# Designing a nanobody against a bacterial histidine triad protein

The target was the histidine triad (HIT) protein of Marispirochaeta aestuarii.

Target sequence: MDYFLNFAKGDYVHGKRPDGCILCKLTRGDTDVSNLIVFCTARFGVSVNLYPFNPGHLLIFSLRHTEDLRTLSDEEQTELWQLRNYLLDMLDSVYQPHAYNVGVNMGLAAGASISHLHEHIIPRYPNEIGIPELMGGKRVLVEDPRKTCERLKSYYEDLPFSIRST

Starting nanobody, numbered sequentially along the chain: QVQLQESGGGLVQAGGSLRLSCAASGNISGINYMGWYRQAPGKEREFVAGINRVETSYADSVKGRFTISRDNAKNTVYLQMNSLKPEDTAVYYCAAKNYNTGEKYWGQGTQVTVSS

Predicted complex (target, then binder):
């Protein structure tokens, strides 16, 4: 699959990148980067992908800078598992997708352009299903990631994530 | 196009219980959230409890005392309120939402008064 160049006007479109780790900058609230954070938990941030593959494409990133899944503490692993399940339920409610790709790219050969650990959640929409009836008459609509962020924040305000002990 | 009818409010002594009901009717097929909110005189409306197909959520002030539940066959959501306190006195509103379209609907509210 050929990727289109991103049509958004931003530092990532033309190969420009902010100095340092972009996800650490988001965690610190640095104003040099686009902020599409939906919410943060104790150990993770949840952001809409600025360059989404499909509507509802999310990133879960560790607040602590690390580059490998194997470095996550037991507490981080438990929280990530629960957070992932919560986000899938959120995306079910808002987008009603048919499927998901969920995964982490670690290393350049796996396609990771950012070394800071982040997990993709990508909603998938089949071509022959009645998604157009649900999404305003078009299969797999392009959606402004800022609109995505607003929609997901609205869900979060009504049903916020809470980590469960045990 | 969605109508919400609350019932079950009233006057109750502190320590008592009430059960509120909210029946949804009309074009409800896209509704995927229902919740209870309350507004005391002079205060902002505040979240009390919410439910979707998978989860429930509660405000800290009611956790352990209130229980939200749903009867899908009747399209009705309940709020069981136990161990009521005078500070629970408010108008209680039912809300329903379609997260896919962003549409949100409110009932007219039902008064709950808890006397000491």

All structures and binding effects described here came from computation rather than measurement.

## Round 1

For binder tyrosine 33 to lysine, the prediction was that binding fell sharply. In CDR1, Tyr33 had rested against the target's Asp158 and Leu159, whereas the variant could not be placed reliably. Although lysine complements aspartate in charge, it probably could not replace the broad surface of the ring.

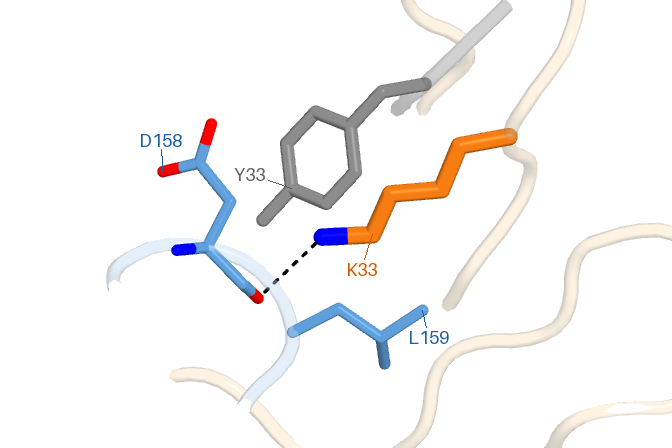
Tyrosine 33 to lysine near Asp158 and Leu159, with the old side chain gray, the new one orange and target residues blue. Throughout, dashed lines are the polar contacts of just the one model drawn; some don't hold up in repeat predictions, and the text doesn't count them.

## Round 2

The predicted outcome of tyrosine 99 to tryptophan was a loss of target engagement. In CDR3, Tyr99 had lain against the target's Ser93, Val94, Tyr155 and Asp158, hydrogen bonding to the last. Tryptophan kept that packing and reached Ser154 but lacked the bond. Its larger ring may have fitted less comfortably.

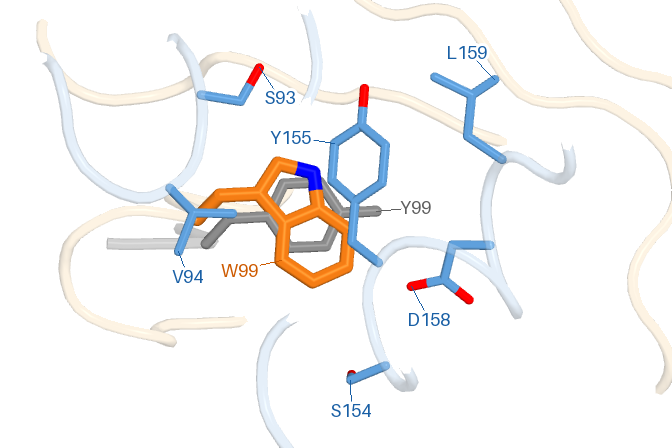
Tyrosine 99 to tryptophan amid target Ser93, Val94, Tyr155 and Asp158.

## Round 3

With tyrosine 33 to glutamine, serine 57 to threonine and tyrosine 99 to aspartate, the complex was expected to form much less readily. No dependable pose emerged. Two rings that had met the target's Asp158 were gone, and CDR2 residue 57 beside target Leu159 was altered, so the blame could not be apportioned.

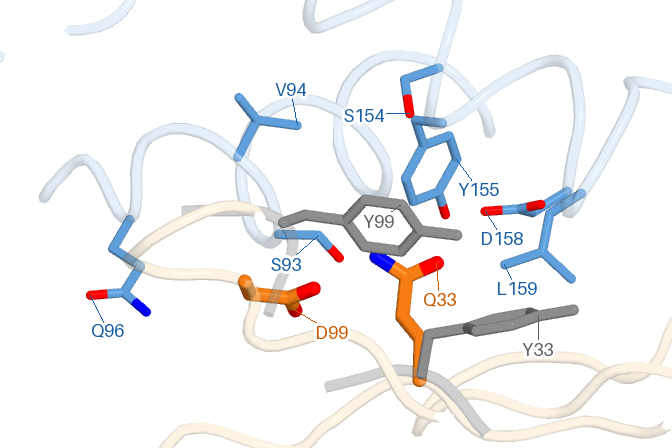
Tyrosine 99 to aspartate and tyrosine 33 to glutamine, overlaid on the earlier pose near target Tyr155, Asp158 and Leu159.

## Round 4

The variant combining asparagine 52 to glycine, glutamate 55 to methionine and tyrosine 99 to aspartate was predicted to bind far more weakly than the parent sequence, the best design so far. Its placement was uncertain. Glycine removed the CDR2 side chain bonded to the target's Tyr155, methionine replaced an acid near target Asp89, and Asp99 plausibly repelled target Asp158.

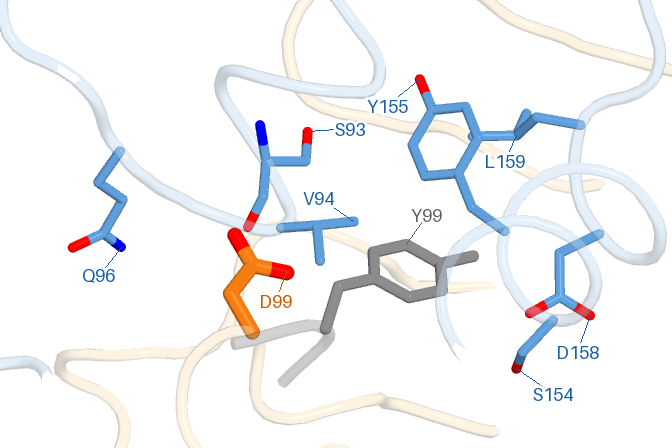
Tyrosine 99 to aspartate, overlaid on the earlier pose near target Tyr155 and Asp158.

## Round 5

The mutation was asparagine 32 to lysine, and the modelled hold on the target became much looser. CDR1's Asn32 had hydrogen bonded to the backbone of target Ser93, which lysine merely leaned against. Binder Val54 also lost contact with target Asp89, suggesting that the long, charged side chain disturbed the neighbouring loop.

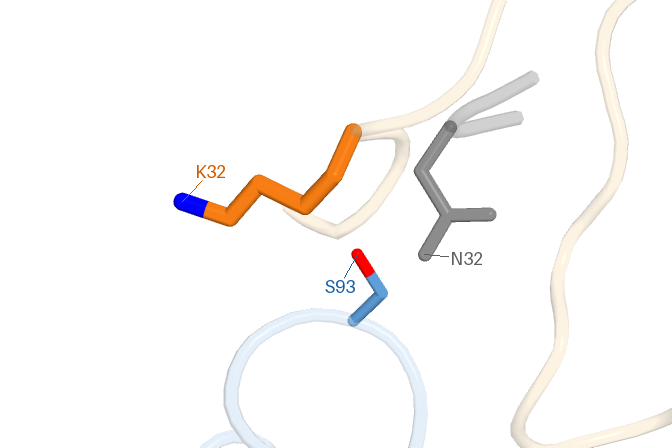
Asparagine 32 to lysine beside target Ser93.

## Round 6

Against the parent sequence, tyrosine 99 to phenylalanine was predicted to bind better. The ring kept its packing on the target's Ser93, Val94, Tyr155 and Asp158 while giving up the hydrogen bond. That bond was evidently dispensable, which pointed to size or shape as tryptophan's problem. Phe99 was carried forward.

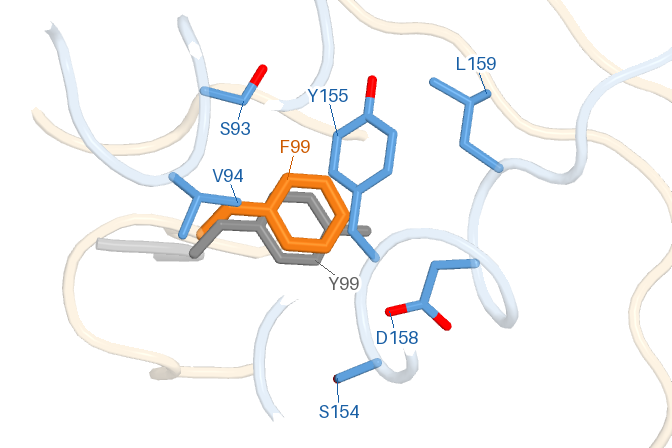
Tyrosine 99 to phenylalanine amid target Ser93, Val94, Tyr155 and Asp158.

## Round 7

For asparagine 32 to threonine, isoleucine 51 to leucine and threonine 56 to tryptophan, predicted binding went up. Where Thr56 had grazed the target's Leu159, Trp56 lay against target Arg164 and bonded to it through its own backbone. Thr32 gave up the bond to target Ser93, and Leu51 remained peripheral.

Elsewhere, binder Asn52 gained a bond to Ser93 but left Leu159, while binder Lys63 and Phe99 lost contacts with target Ser162 and Val94, respectively. Aromatic rings pair well with arginine, making Trp56 a plausible contributor, though its effect was not isolated. All three mutations entered the parent sequence.

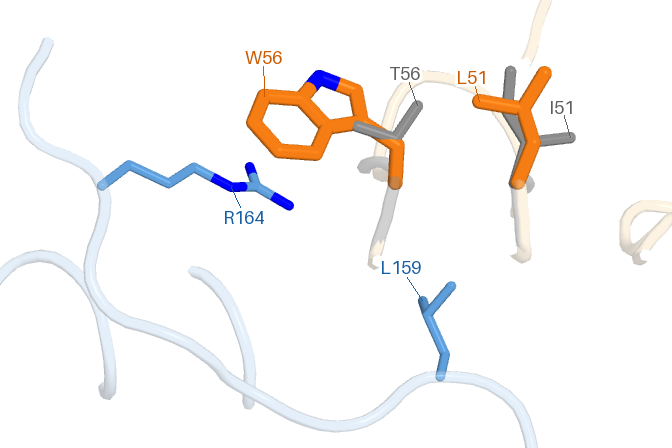
Threonine 56 to tryptophan and isoleucine 51 to leucine near target Leu159 and Arg164.

## Round 8

The outcome of leucine 51 to methionine was essentially no change in predicted engagement. Both of these CDR2 side chains only brushed the target's Leu159, so exchanging similar hydrophobic residues probably mattered little. Leu51 stayed.

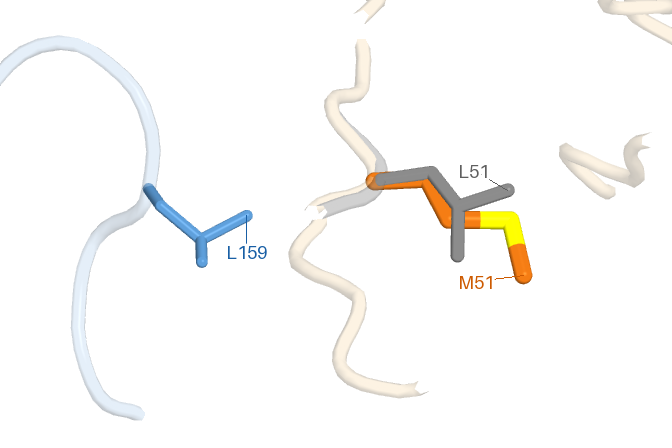
Leucine 51 to methionine near target Leu159.

## Round 9

With serine 57 to valine, the complex was expected to form less readily. In the parent sequence, Ser57 touched the target's Leu159 and Pro160 and hydrogen bonded to the Pro160 backbone. Valine kept only the packing. Binder Asn52 and Phe99 regained contacts, but these apparently did not make up for the missing hydroxyl.

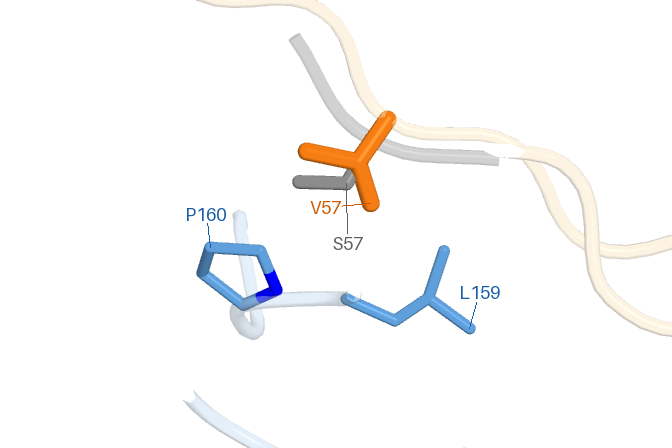
Serine 57 to valine beside target Leu159 and Pro160.

## Round 10

The variant with threonine 32 to valine, glycine 50 to aspartate and tryptophan 56 to tyrosine was predicted to bind far more weakly than the parent sequence. No reliable complex was obtained. Asp50 may have brought negative charge too near the target's Asp158, while Tyr56 offered target Arg164 a smaller ring.

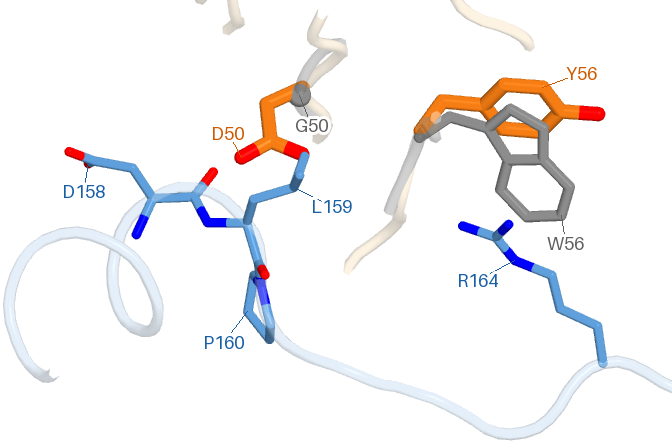
Tryptophan 56 to tyrosine and glycine 50 to aspartate, overlaid on the earlier pose near target Asp158 and Arg164.

## Round 11

The mutations were glycine 50 to tryptophan, serine 57 to lysine and phenylalanine 99 to threonine, and the modelled hold became far looser. With the pose unresolved, possible causes included crowding near the target's Asp158 and Leu159, loss of the serine bond to target Pro160, and removal of the ring against target Tyr155.

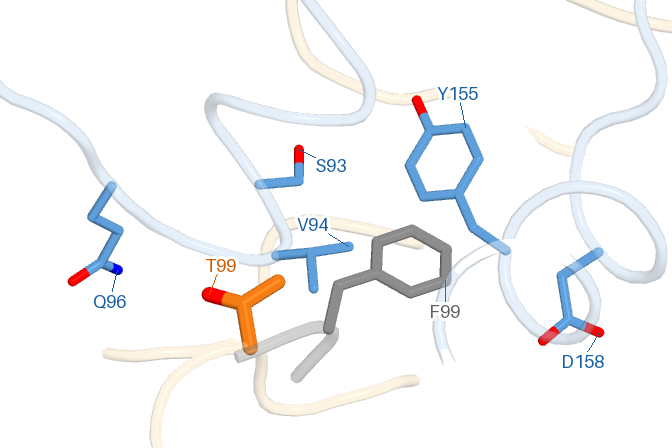
Phenylalanine 99 to threonine, overlaid on the earlier pose near target Ser93, Tyr155 and Asp158.

## Round 12

Against the parent sequence, tryptophan 56 to threonine, phenylalanine 99 to tyrosine and asparagine 100 to valine together gave much worse predicted binding and no trustworthy pose. The first two reversed earlier mutations. In CDR3, Asn100 had bonded to the target's Ser93 and Arg151 through its backbone and to the Val94 backbone through its amide, which valine could not imitate.

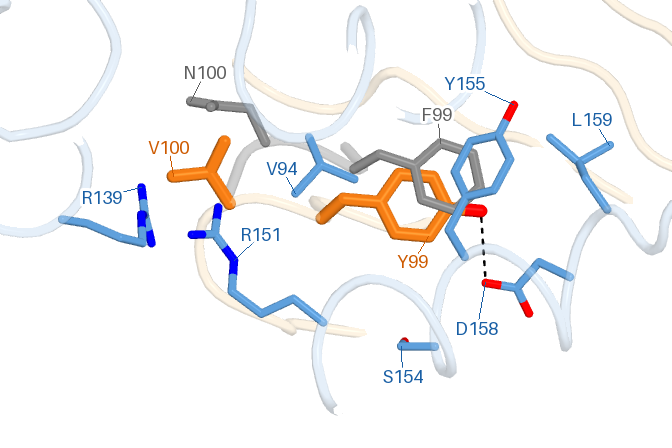
Phenylalanine 99 to tyrosine and asparagine 100 to valine near target Val94, Arg151 and Tyr155.

## Round 13

For arginine 53 to histidine, predicted binding was about flat. Arg53 in CDR2 had only skimmed the target's Asp92 and Ser93, and histidine skimmed Ser93 alone. The positive charge seemed to contribute little here, and the parent sequence was retained.

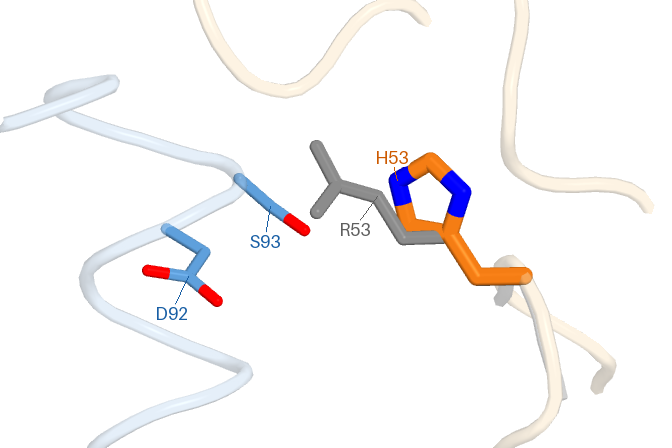
Arginine 53 to histidine near target Asp92 and Ser93.

## Round 14

The predicted outcome of glutamate 55 to threonine, serine 57 to proline and phenylalanine 99 to tyrosine was a large loss of engagement. Thr55 replaced a like-charge approach to the target's Asp89 with a hydrogen bond but surrendered a salt bridge to target Arg164. Pro57 lost hold of target Pro160.

Binder Tyr99 bonded to target Asp158 and Arg151, and binder Thr32 gained contacts, yet Tyr33 and framework Tyr37 lost their bonds to Asp158. The new interactions apparently could not replace the old ones.

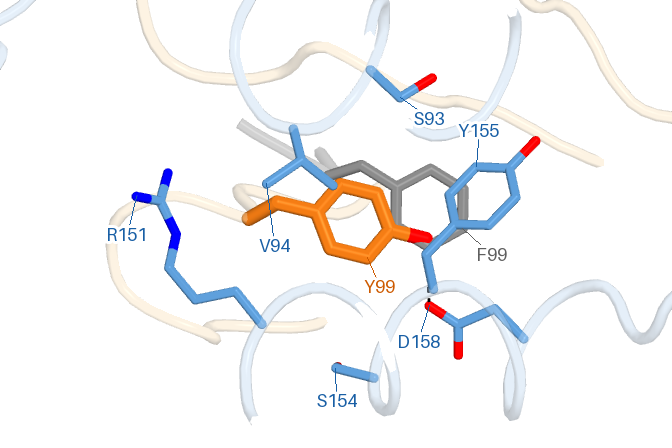
Phenylalanine 99 to tyrosine near target Arg151, Tyr155 and Asp158.

## Round 15

With glutamate 55 to valine, serine 57 to isoleucine and asparagine 100 to aspartate, the complex was expected to form far less readily. Its geometry was uncertain. The mutations removed the acid paired with target Arg164, the hydroxyl facing target Pro160 and the amide donor to target Val94, any of which could have mattered.

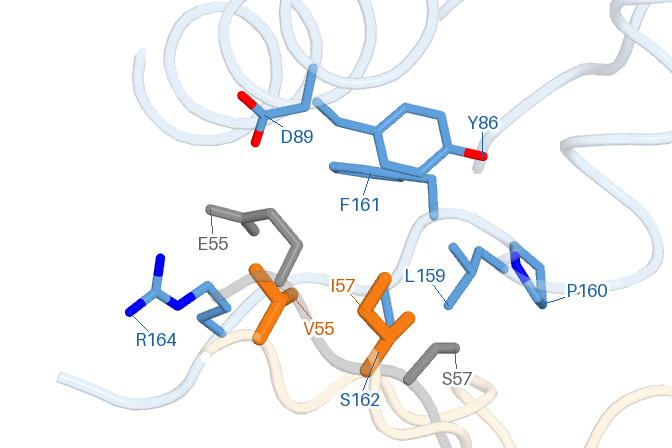
Serine 57 to isoleucine and glutamate 55 to valine near target Asp89, Pro160 and Arg164.

## Round 16

The variant with tyrosine 33 to arginine, arginine 53 to tyrosine and phenylalanine 99 to leucine was predicted to bind much more weakly than the parent sequence. It had no credible pose. Position 53 had tolerated histidine, so suspicion fell more on losing the two rings beside the target's Asp158.

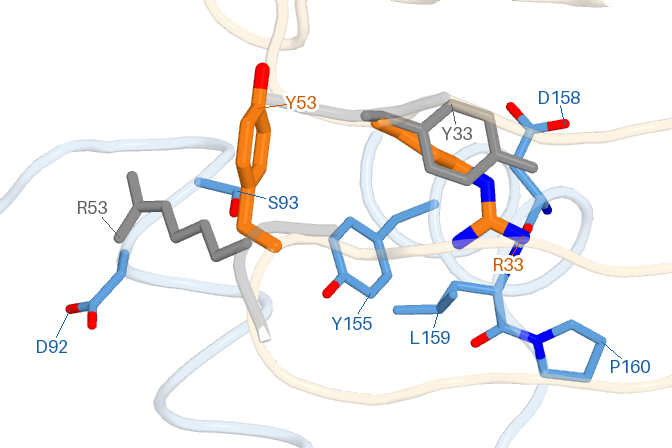
Arginine 53 to tyrosine and tyrosine 33 to arginine, overlaid on the earlier pose near target Asp92, Ser93 and Asp158.

## Round 17

The mutation was tyrosine 33 to proline, and the modelled hold became much looser. Tyr33 had packed against the target's Asp158 and bonded to its backbone, whereas proline touched target Tyr155 and Leu159. Binder Tyr37 switched from the side chain of Asp158 to its backbone, and Trp56 lost its bond to target Arg164. Despite some new contacts, this suggested that Tyr33 helped position the wider interface.

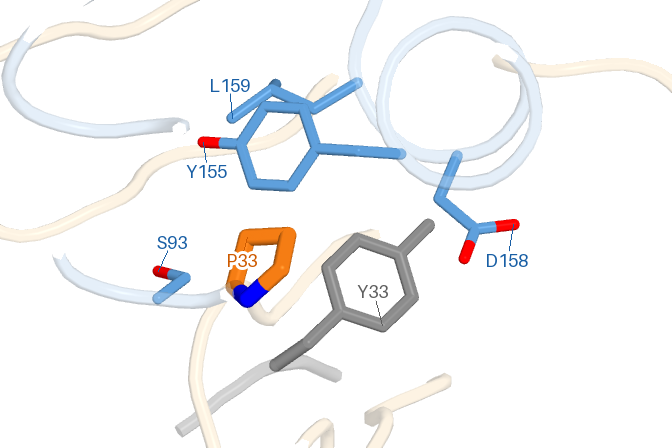
Tyrosine 33 to proline near target Tyr155, Asp158 and Leu159.

## Round 18

Against the parent sequence, lysine 97 to valine, phenylalanine 99 to leucine and asparagine 100 to valine together gave far worse predicted binding, with no settled pose. Lys97 had formed a salt bridge with the target's Asp158 and a hydrogen bond to target Ser154. Making all three CDR3 residues aliphatic probably sacrificed too much polar and aromatic contact.

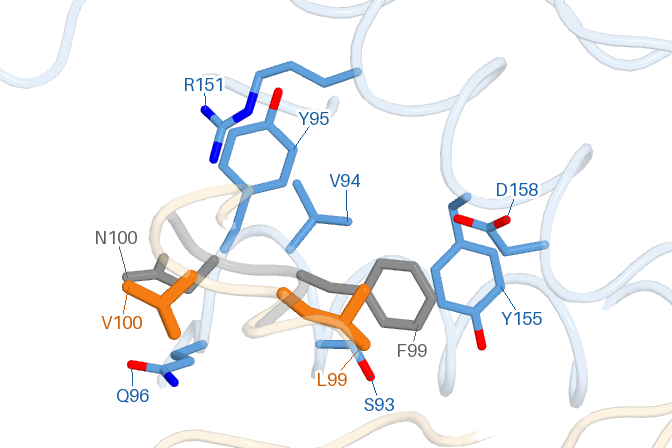
Asparagine 100 to valine and phenylalanine 99 to leucine, overlaid on the earlier pose near target Val94, Arg151 and Tyr155.

## What the predictions favored

The best design came from round 7 and differed from the start by Thr32, Leu51, Trp56 and Phe99. It was predicted to bind better than the start, with a confidently modelled interface.

Final sequence: QVQLQESGGGLVQAGGSLRLSCAASGNISGITYMGWYRQAPGKEREFVAGLNRVEWSYADSVKGRFTISRDNAKNTVYLQMNSLKPEDTAVYYCAAKNFNTGEKYWGQGTQVTVSS

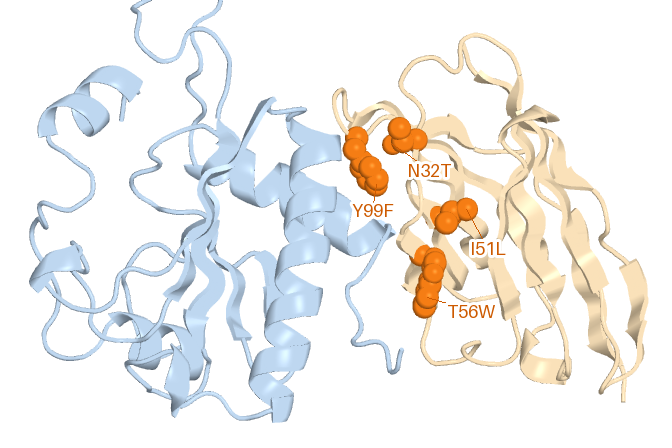
The final complex, with the target pale blue, the binder pale orange and side chains differing from the start as orange spheres.

The predictions favored a binder that surrounded the target's helical Asp158 with hydrogen bond donors (Tyr33, Tyr37), positive charges (Lys97, Lys104) and rings (Phe47, Phe99). At binder position 99, phenylalanine outperformed tyrosine, which outperformed tryptophan. Near target Ser93, Val94 and Tyr155, the binder's Asn52 and Asn100 supplied polar contacts. The target's loop was met by a small hydroxyl, Ser57, at Pro160 and by Glu55 and Trp56 at Arg164.

Binder positions 51 and 53 tolerated the single substitutions tried. The clearest things to avoid were replacing Tyr33, placing lysine at 32 and exchanging Ser57 for valine. Mutations at 50, 52, 55, 97 and 100 appeared only in unfavorable combinations, so the case for preserving those residues was less certain.